Side-chain replacements in a nanobody against a DUF1801 protein

The target is a DUF1801 domain-containing protein from a Euryarchaeota archaeon: MKNDKFVFLWSQIVELVKLECEGLNIIREQPGDLRIETLEGRPFVTIRIQRRHVGVYLLPLYYHQHLITKYIDELRKGKTTLYFTQNTNVDEVEIRNLIQNCRTMIGRY

The starting binder is a nanobody of 114 residues: QVQLVESGGGLVQAGGSLRLSCAASGSISKYFRPGWYRQAPGKQRELVAAILILGLTGNADSVKGRFTLSRDNAKNTVYLQMNSLKPEDTAVYYCNVRRRDSYWGQGTQVTVSS

Folding the sequences together gives this model.
Amino acid sequence: MKNDKFVFLWSQIVELVKLECEGLNIIREQPGDLRIETLEGRPFVTIRIQRRHVGVYLLPLYYHQHLITKYIDELRKGKTTLYFTQNTNVDEVEIRNLIQNCRTMIGRY
Amino acid sequence: QVQLVESGGGLVQAGGSLRLSCAASGSISKYFRPGWYRQAPGKQRELVAAILILGLTGNADSVKGRFTLSRDNAKNTVYLQMNSLKPEDTAVYYCNVRRRDSYWGQGTQVTVSS
């Protein structure tokens, strides 16, 4: 993988997300690119290394923005995307809680 | 709950080598980012090297090319091979694994004299 500066950050976020996504469909898992769908084939979360950040894309947030805390809102670009950089304080509890709450919205987005 | 015991630290001259071991009380394969951190006096604990998902590794820039991680899943042990040691590598080295919580060893002192 050519963009190695984000590999630790990406791996950290993927580990948190996968812990809360047991039983969902991992449809792509490559260095720098994790994609998970619901069992019905609807996108749930995508985590990708980009040029200047690690992006976390959560489709449930488009429909359920009440799940967004102050910490998450500070990372957000648009409705569904969180931007993590090497300067981001990664709050693991906040991230796991967000994924867990998004999971409870399966079937309602 | 896993218990971690570090060993292999000691006093070594600059340019020397040490091999640290971290023995886990149970299967290490179910945990994330098994690895090593270090803390020098008056400084914050910092990442040295960790085993990441998909066979990736994360290393601090200051140790790249000098330190090598490995593990032996049958022995539930993680190793840190430290070569070309420098006085600035002097620190307490801690083993860490995590799942929902972090689990830390007690640490092993590495002292590199000039």

The site is largely helical. Target Val7, Phe8, Trp10, Ser11 and Val14, together with the strand and loop from Glu29 to Pro31, meet the binder's CDR2 loop. CDR1 and CDR3 face target Leu19 and the acidic Glu15, Glu20 and Glu92. Numbering is sequential along each chain and follows no antibody scheme.

All structures and effects on binding are computed, not measured. Each step makes a replacement in the template, meaning the best design so far.

1. Binder Ala50 to Pro alters a CDR2 residue that only grazes target Phe8. Following this replacement, the binder is predicted to bind much more weakly. No reliable bound arrangement emerges, possibly because proline distorts the backbone leading into CDR2. Alanine stays.

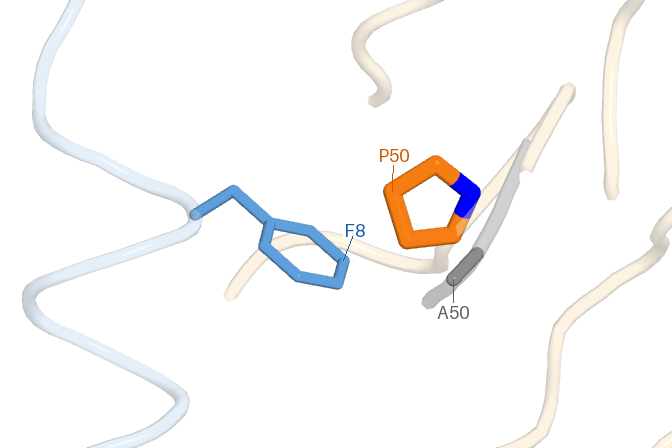
Ala50 to Pro near target Phe8, with the variant laid onto the earlier pose, the old side chain gray, the new one orange and the target blue. In every panel, a dashed line is a polar contact in that particular model; the discussion ignores those that don't recur across predictions.

2. Binder Ile53 to Val shortens a CDR2 residue that lies against target Trp10, Ser11, Val14 and Glu15 and makes a backbone hydrogen bond to Ser11. Built into the template, it tightens predicted binding. Valine keeps all but the Glu15 contact, while binder Arg100 loses a backbone hydrogen bond to target Arg96. The smaller side chain may fit more comfortably, though the contacts alone do not explain the gain. Val53 is carried forward.

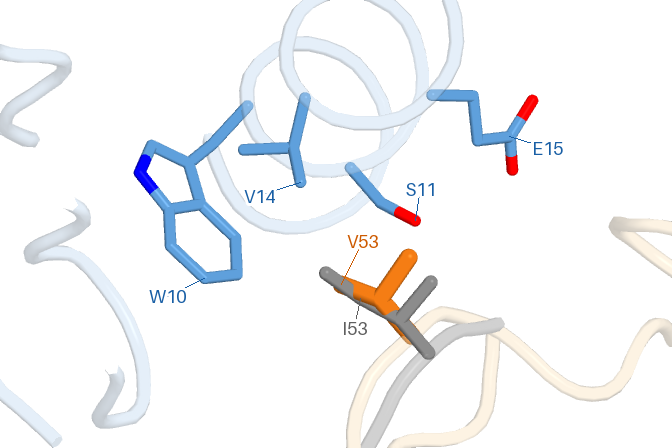
Ile53 to Val, with target Trp10, Ser11, Val14 and Glu15.

3. Binder Phe32 to Arg puts a charge in CDR1, where the ring rests on target Glu15 and Leu19. Modelled binding drops sharply. Arginine forms salt bridges with target Glu15 and Glu92 but leaves Leu19, as does binder Arg99, and binder Arg100 loses its bridge to target Glu20. The new ion pairs apparently cannot repay these losses, and phenylalanine stays.

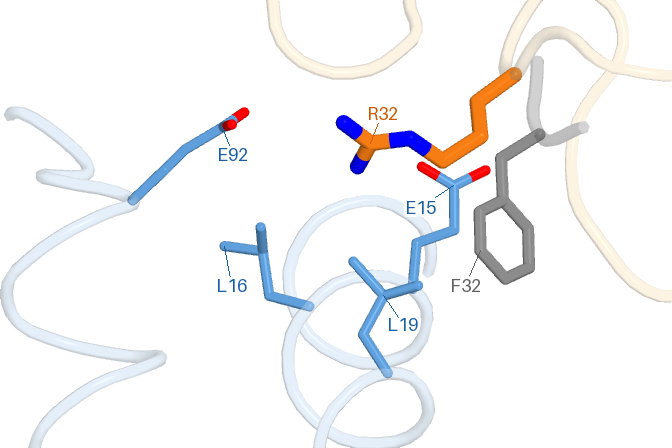
Phe32 to Arg, with target Glu15, Leu16, Leu19 and Glu92.

4. Binder Arg33 to Asn changes a CDR1 residue that lies against target Phe8 and forms salt bridges with Glu15 and Glu92. Predicted affinity shows a large decline from the template. The variant cannot be placed with confidence. Short, neutral asparagine probably supplies neither the reach nor the charge, and it is discarded.

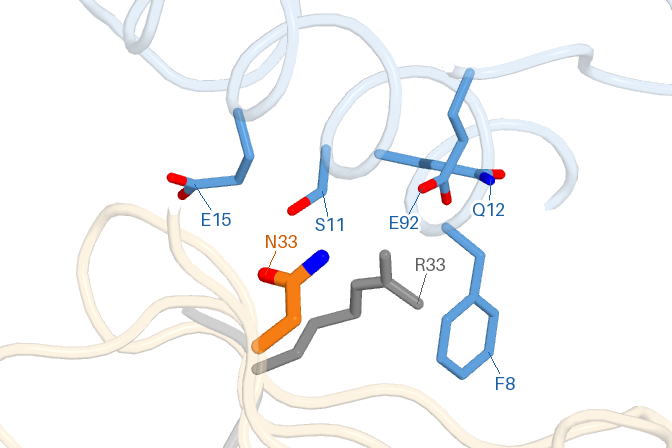
Arg33 to Asn, with target Phe8, Glu15 and Glu92.

5. Binder Thr57 to Leu changes a CDR2 residue with no persistent target contact. Relative to the template, it makes the nanobody a better predicted binder. Leucine makes no lasting contact either, so the contacts offer no explanation, although an indirect effect on loop shape is possible. Leu57 joins Val53 in the template.

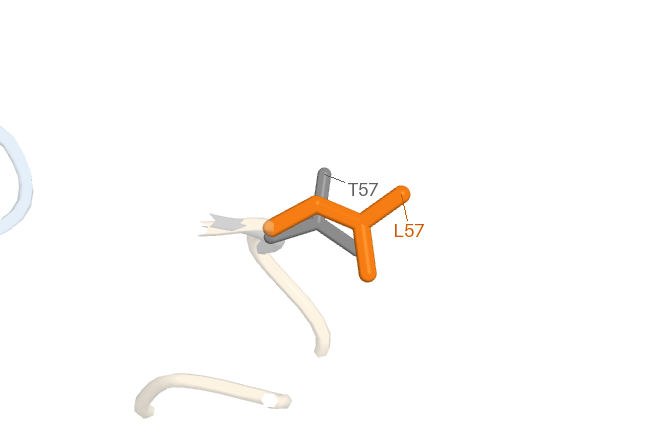
Thr57 to Leu, with no target residue close enough to be drawn.

6. Binder Leu56 to Gln places an amide where CDR2 leans on target Val7 and Pro31. The computed result is much weaker binding. Glutamine only skims target Val7, Trp10 and Pro31. Binder Val53 and Leu54 pick up target Glu15 and Trp10 respectively, but binder Arg33 leaves target Phe8. A polar group seems ill suited to this nonpolar patch, so leucine remains.

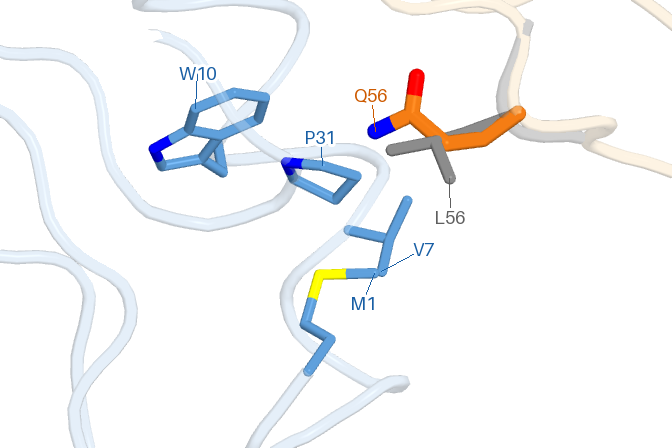
Leu56 to Gln, with target Met1, Val7, Trp10 and Pro31.

7. Binder Leu54 to Asn alters the CDR2 residue that covers target Glu29, Gln30 and Pro31. After this replacement, the binder is expected to bind far more weakly. Asparagine touches the same residues, yet binder Arg33 loses target Phe8 and binder Val53 loses its hydrogen bond to target Ser11. Leucine, which is kept, may help seat the surrounding interface.

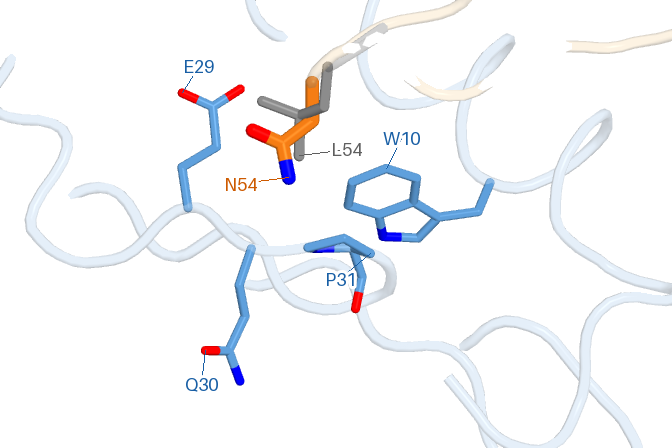
Leu54 to Asn, with target Trp10, Glu29, Gln30 and Pro31.

8. Binder Phe32 to Thr exchanges the ring on target Glu15 and Leu19 for a small polar side chain. Introduced into the template, it loosens predicted binding. Threonine retains only Glu15. Since arginine here also lost Leu19, nonpolar contact with that residue is a likely contribution of Phe32, which stays.

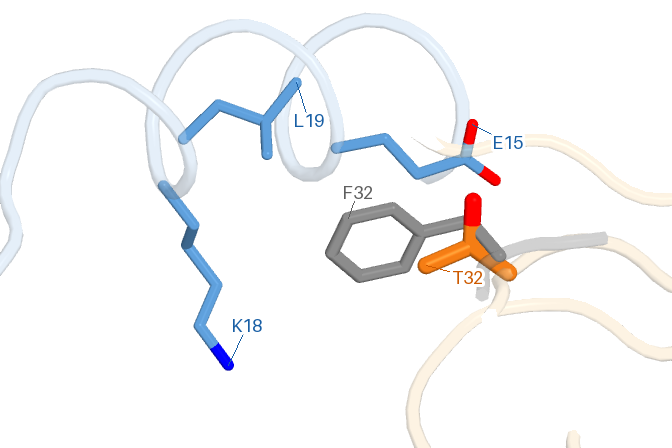
Phe32 to Thr, with target Glu15, Lys18 and Leu19.

9. Binder Arg33 to Phe substitutes a ring for the side chain that, in the current template, touches target Phe8 and pairs with Glu15. Computed binding falls steeply, and no dependable pose is found. Bulk alone appears unable to stand in for a flexible, positively charged side chain. Arginine is retained.

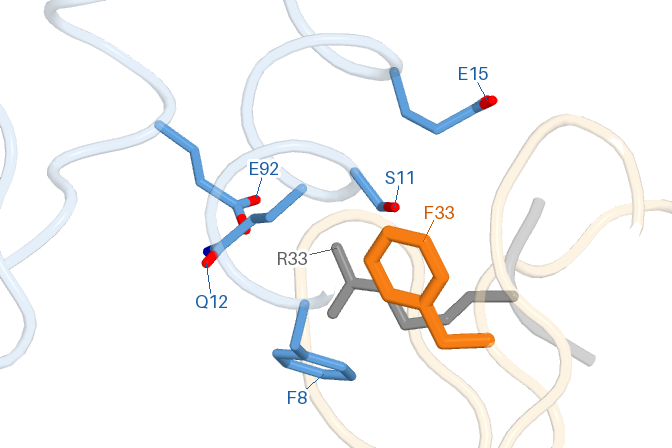
Arg33 to Phe, with target Phe8, Glu15 and Glu92.

10. Binder Arg99 to Gln removes the charge from a CDR3 residue resting on target Leu19. Predicted affinity shows no real departure from the template. Glutamine merely brushes Leu19, suggesting that neither close packing nor charge matters much at this position. With nothing gained, the template keeps Arg99.

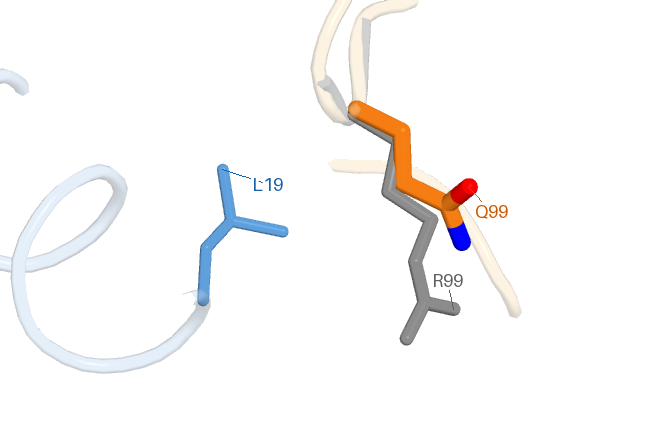
Arg99 to Gln, with target Leu19.

11. Binder Val53 to Tyr enlarges the residue seated on target Trp10, Ser11 and Val14. Compared with the template, the variant is a poorer predicted binder. Tyrosine preserves those contacts and the backbone hydrogen bond, and adds hydrogen bonds to target Lys18 and Glu29. Crowding, or the cost of stripping water from charged groups, may outweigh the additions. Valine, the smallest residue tried here, stays.

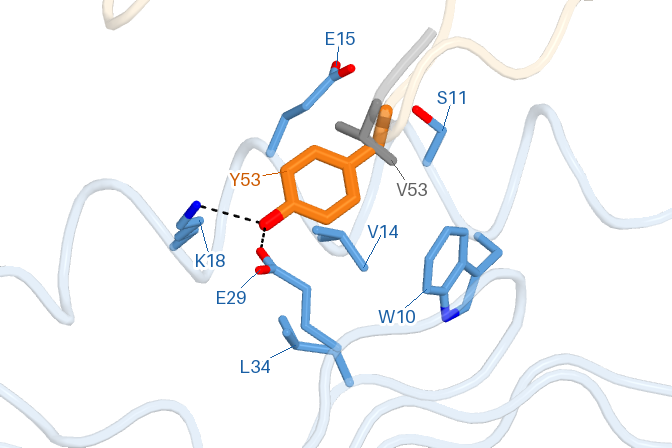
Val53 to Tyr, with target Trp10, Ser11, Val14, Lys18 and Glu29.

12. Binder Leu54 to Lys brings a positive charge to the contact with target Glu29, Gln30 and Pro31. It produces much weaker modelled binding. Lysine touches only Glu29 and forms no salt bridge, while binder Val53 gains target Glu15. Lost packing against Gln30 and Pro31 probably contributes, and leucine remains.

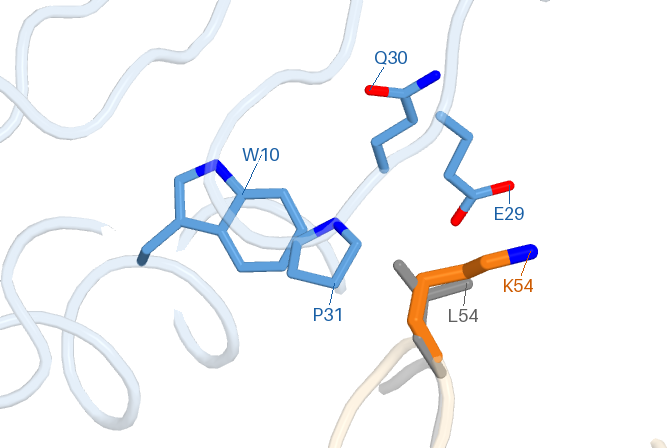
Leu54 to Lys, with target Trp10, Glu29, Gln30 and Pro31.

13. Binder Arg98 to Asn alters a CDR3 residue that forms salt bridges with target Glu15 and Glu92. Following the replacement, the binder is predicted to bind more weakly. Asparagine has no stable contact with the target, although binder Val53 again gains Glu15. The missing ion pairs are the likely cause, and arginine is kept.

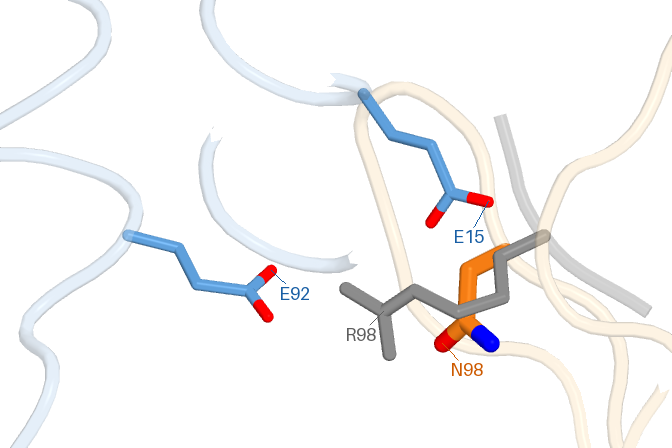
Arg98 to Asn, with target Glu15 and Glu92.

14. Binder Arg33 to Asn recurs, now alongside Leu57, at the contact with target Phe8 and Glu15. Built into this template, it greatly loosens predicted binding. Once more the pose is uncertain, consistent with a continuing need for arginine's length and charge. The template is unchanged.

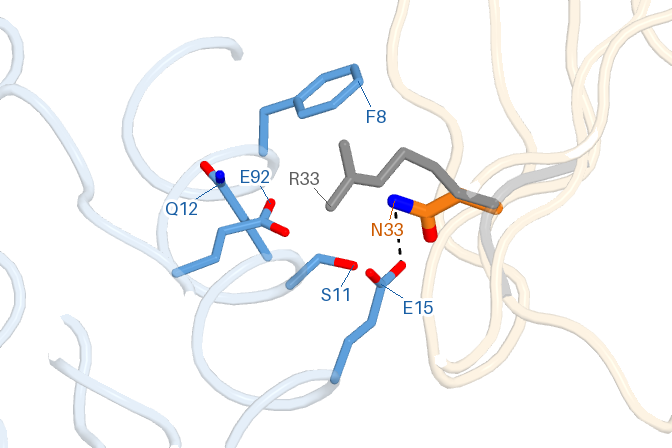
Arg33 to Asn, with target Phe8, Ser11, Gln12, Glu15 and Glu92.

15. Binder Leu52 to Tyr puts an aromatic ring where CDR2 meets target Val7, Phe8 and Ser11. Modelled binding drops sharply. Tyrosine gives up Val7, binder Arg33 and framework Leu47 both lose Phe8, and binder Val53 loses its hydrogen bond to Ser11. The larger ring plausibly pushes its neighbours off the helix, so leucine stays.

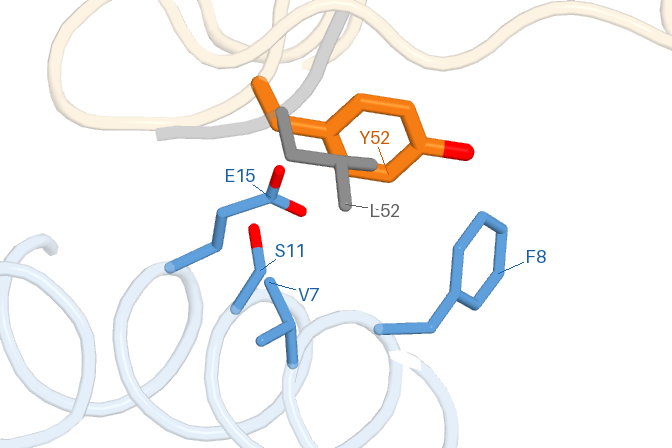
Leu52 to Tyr, with target Val7, Phe8, Ser11 and Glu15.

16. Binder Leu54 to Gly removes the side chain lying across target Glu29, Gln30 and Pro31. Predicted affinity falls far below that of the template. Glycine scarcely reaches Glu29, and binder Arg33 and Leu52 lose target Phe8 and Val7 respectively. Together with asparagine and lysine, this points to a need for nonpolar bulk, and Leu54 is retained.

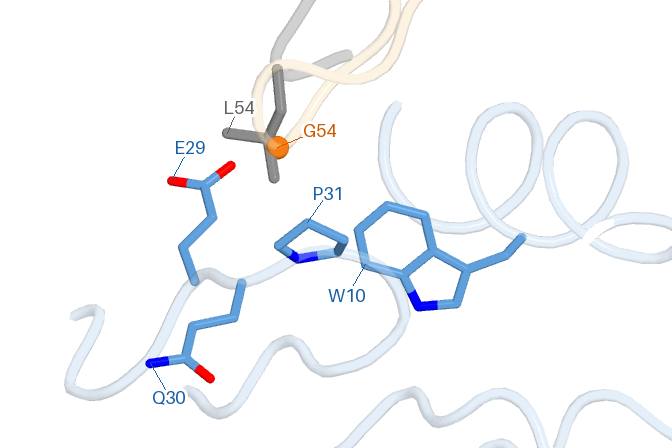
Leu54 to Gly, with target Trp10, Glu29, Gln30 and Pro31.

The best design combines Ile53 to Val with Thr57 to Leu. It has a confidently modelled interface and is predicted to bind far better than the starting nanobody.

Its sequence is: QVQLVESGGGLVQAGGSLRLSCAASGSISKYFRPGWYRQAPGKQRELVAAILVLGLLGNADSVKGRFTLSRDNAKNTVYLQMNSLKPEDTAVYYCNVRRRDSYWGQGTQVTVSS

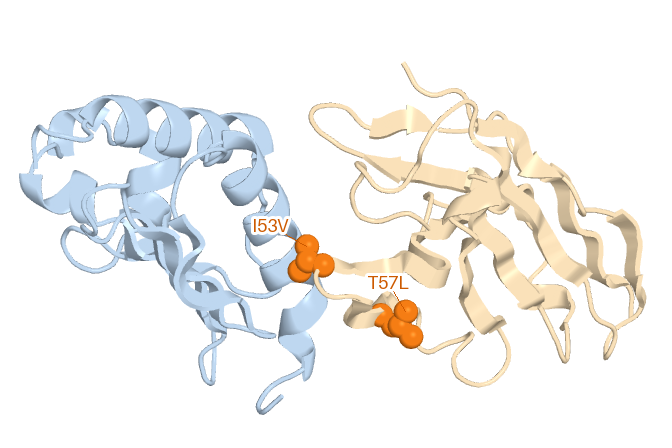
The final complex, with the target pale blue, the binder pale orange and the changed side chains, Val53 and Leu57, as orange spheres.

Against this target, the predictions favor a CDR2 of moderately sized aliphatic side chains. Binder Leu52 sits on target Val7, Phe8 and Ser11, and binder Val53 on target Trp10, Ser11 and Val14. Binder Leu54 covers target Glu29 to Pro31, while binder Leu56 spans target Val7 and Pro31. Leucine is also preferred to threonine at binder position 57, for reasons the contacts leave open.

At the acidic part of the site, they favor long, positive side chains at binder Arg33 and Arg98, both pairing with target Glu15 and the latter also with Glu92. Binder Phe32 supplies a nonpolar ring for target Leu19, whereas binder position 99 tolerates glutamine. The changes to avoid are proline at binder position 50, tyrosine at 52 or 53, polar residues at 32, 54 or 56, glycine at 54, and loss of arginine at 33 or 98. Extra salt bridges or hydrogen bonds do not by themselves ensure better predicted binding.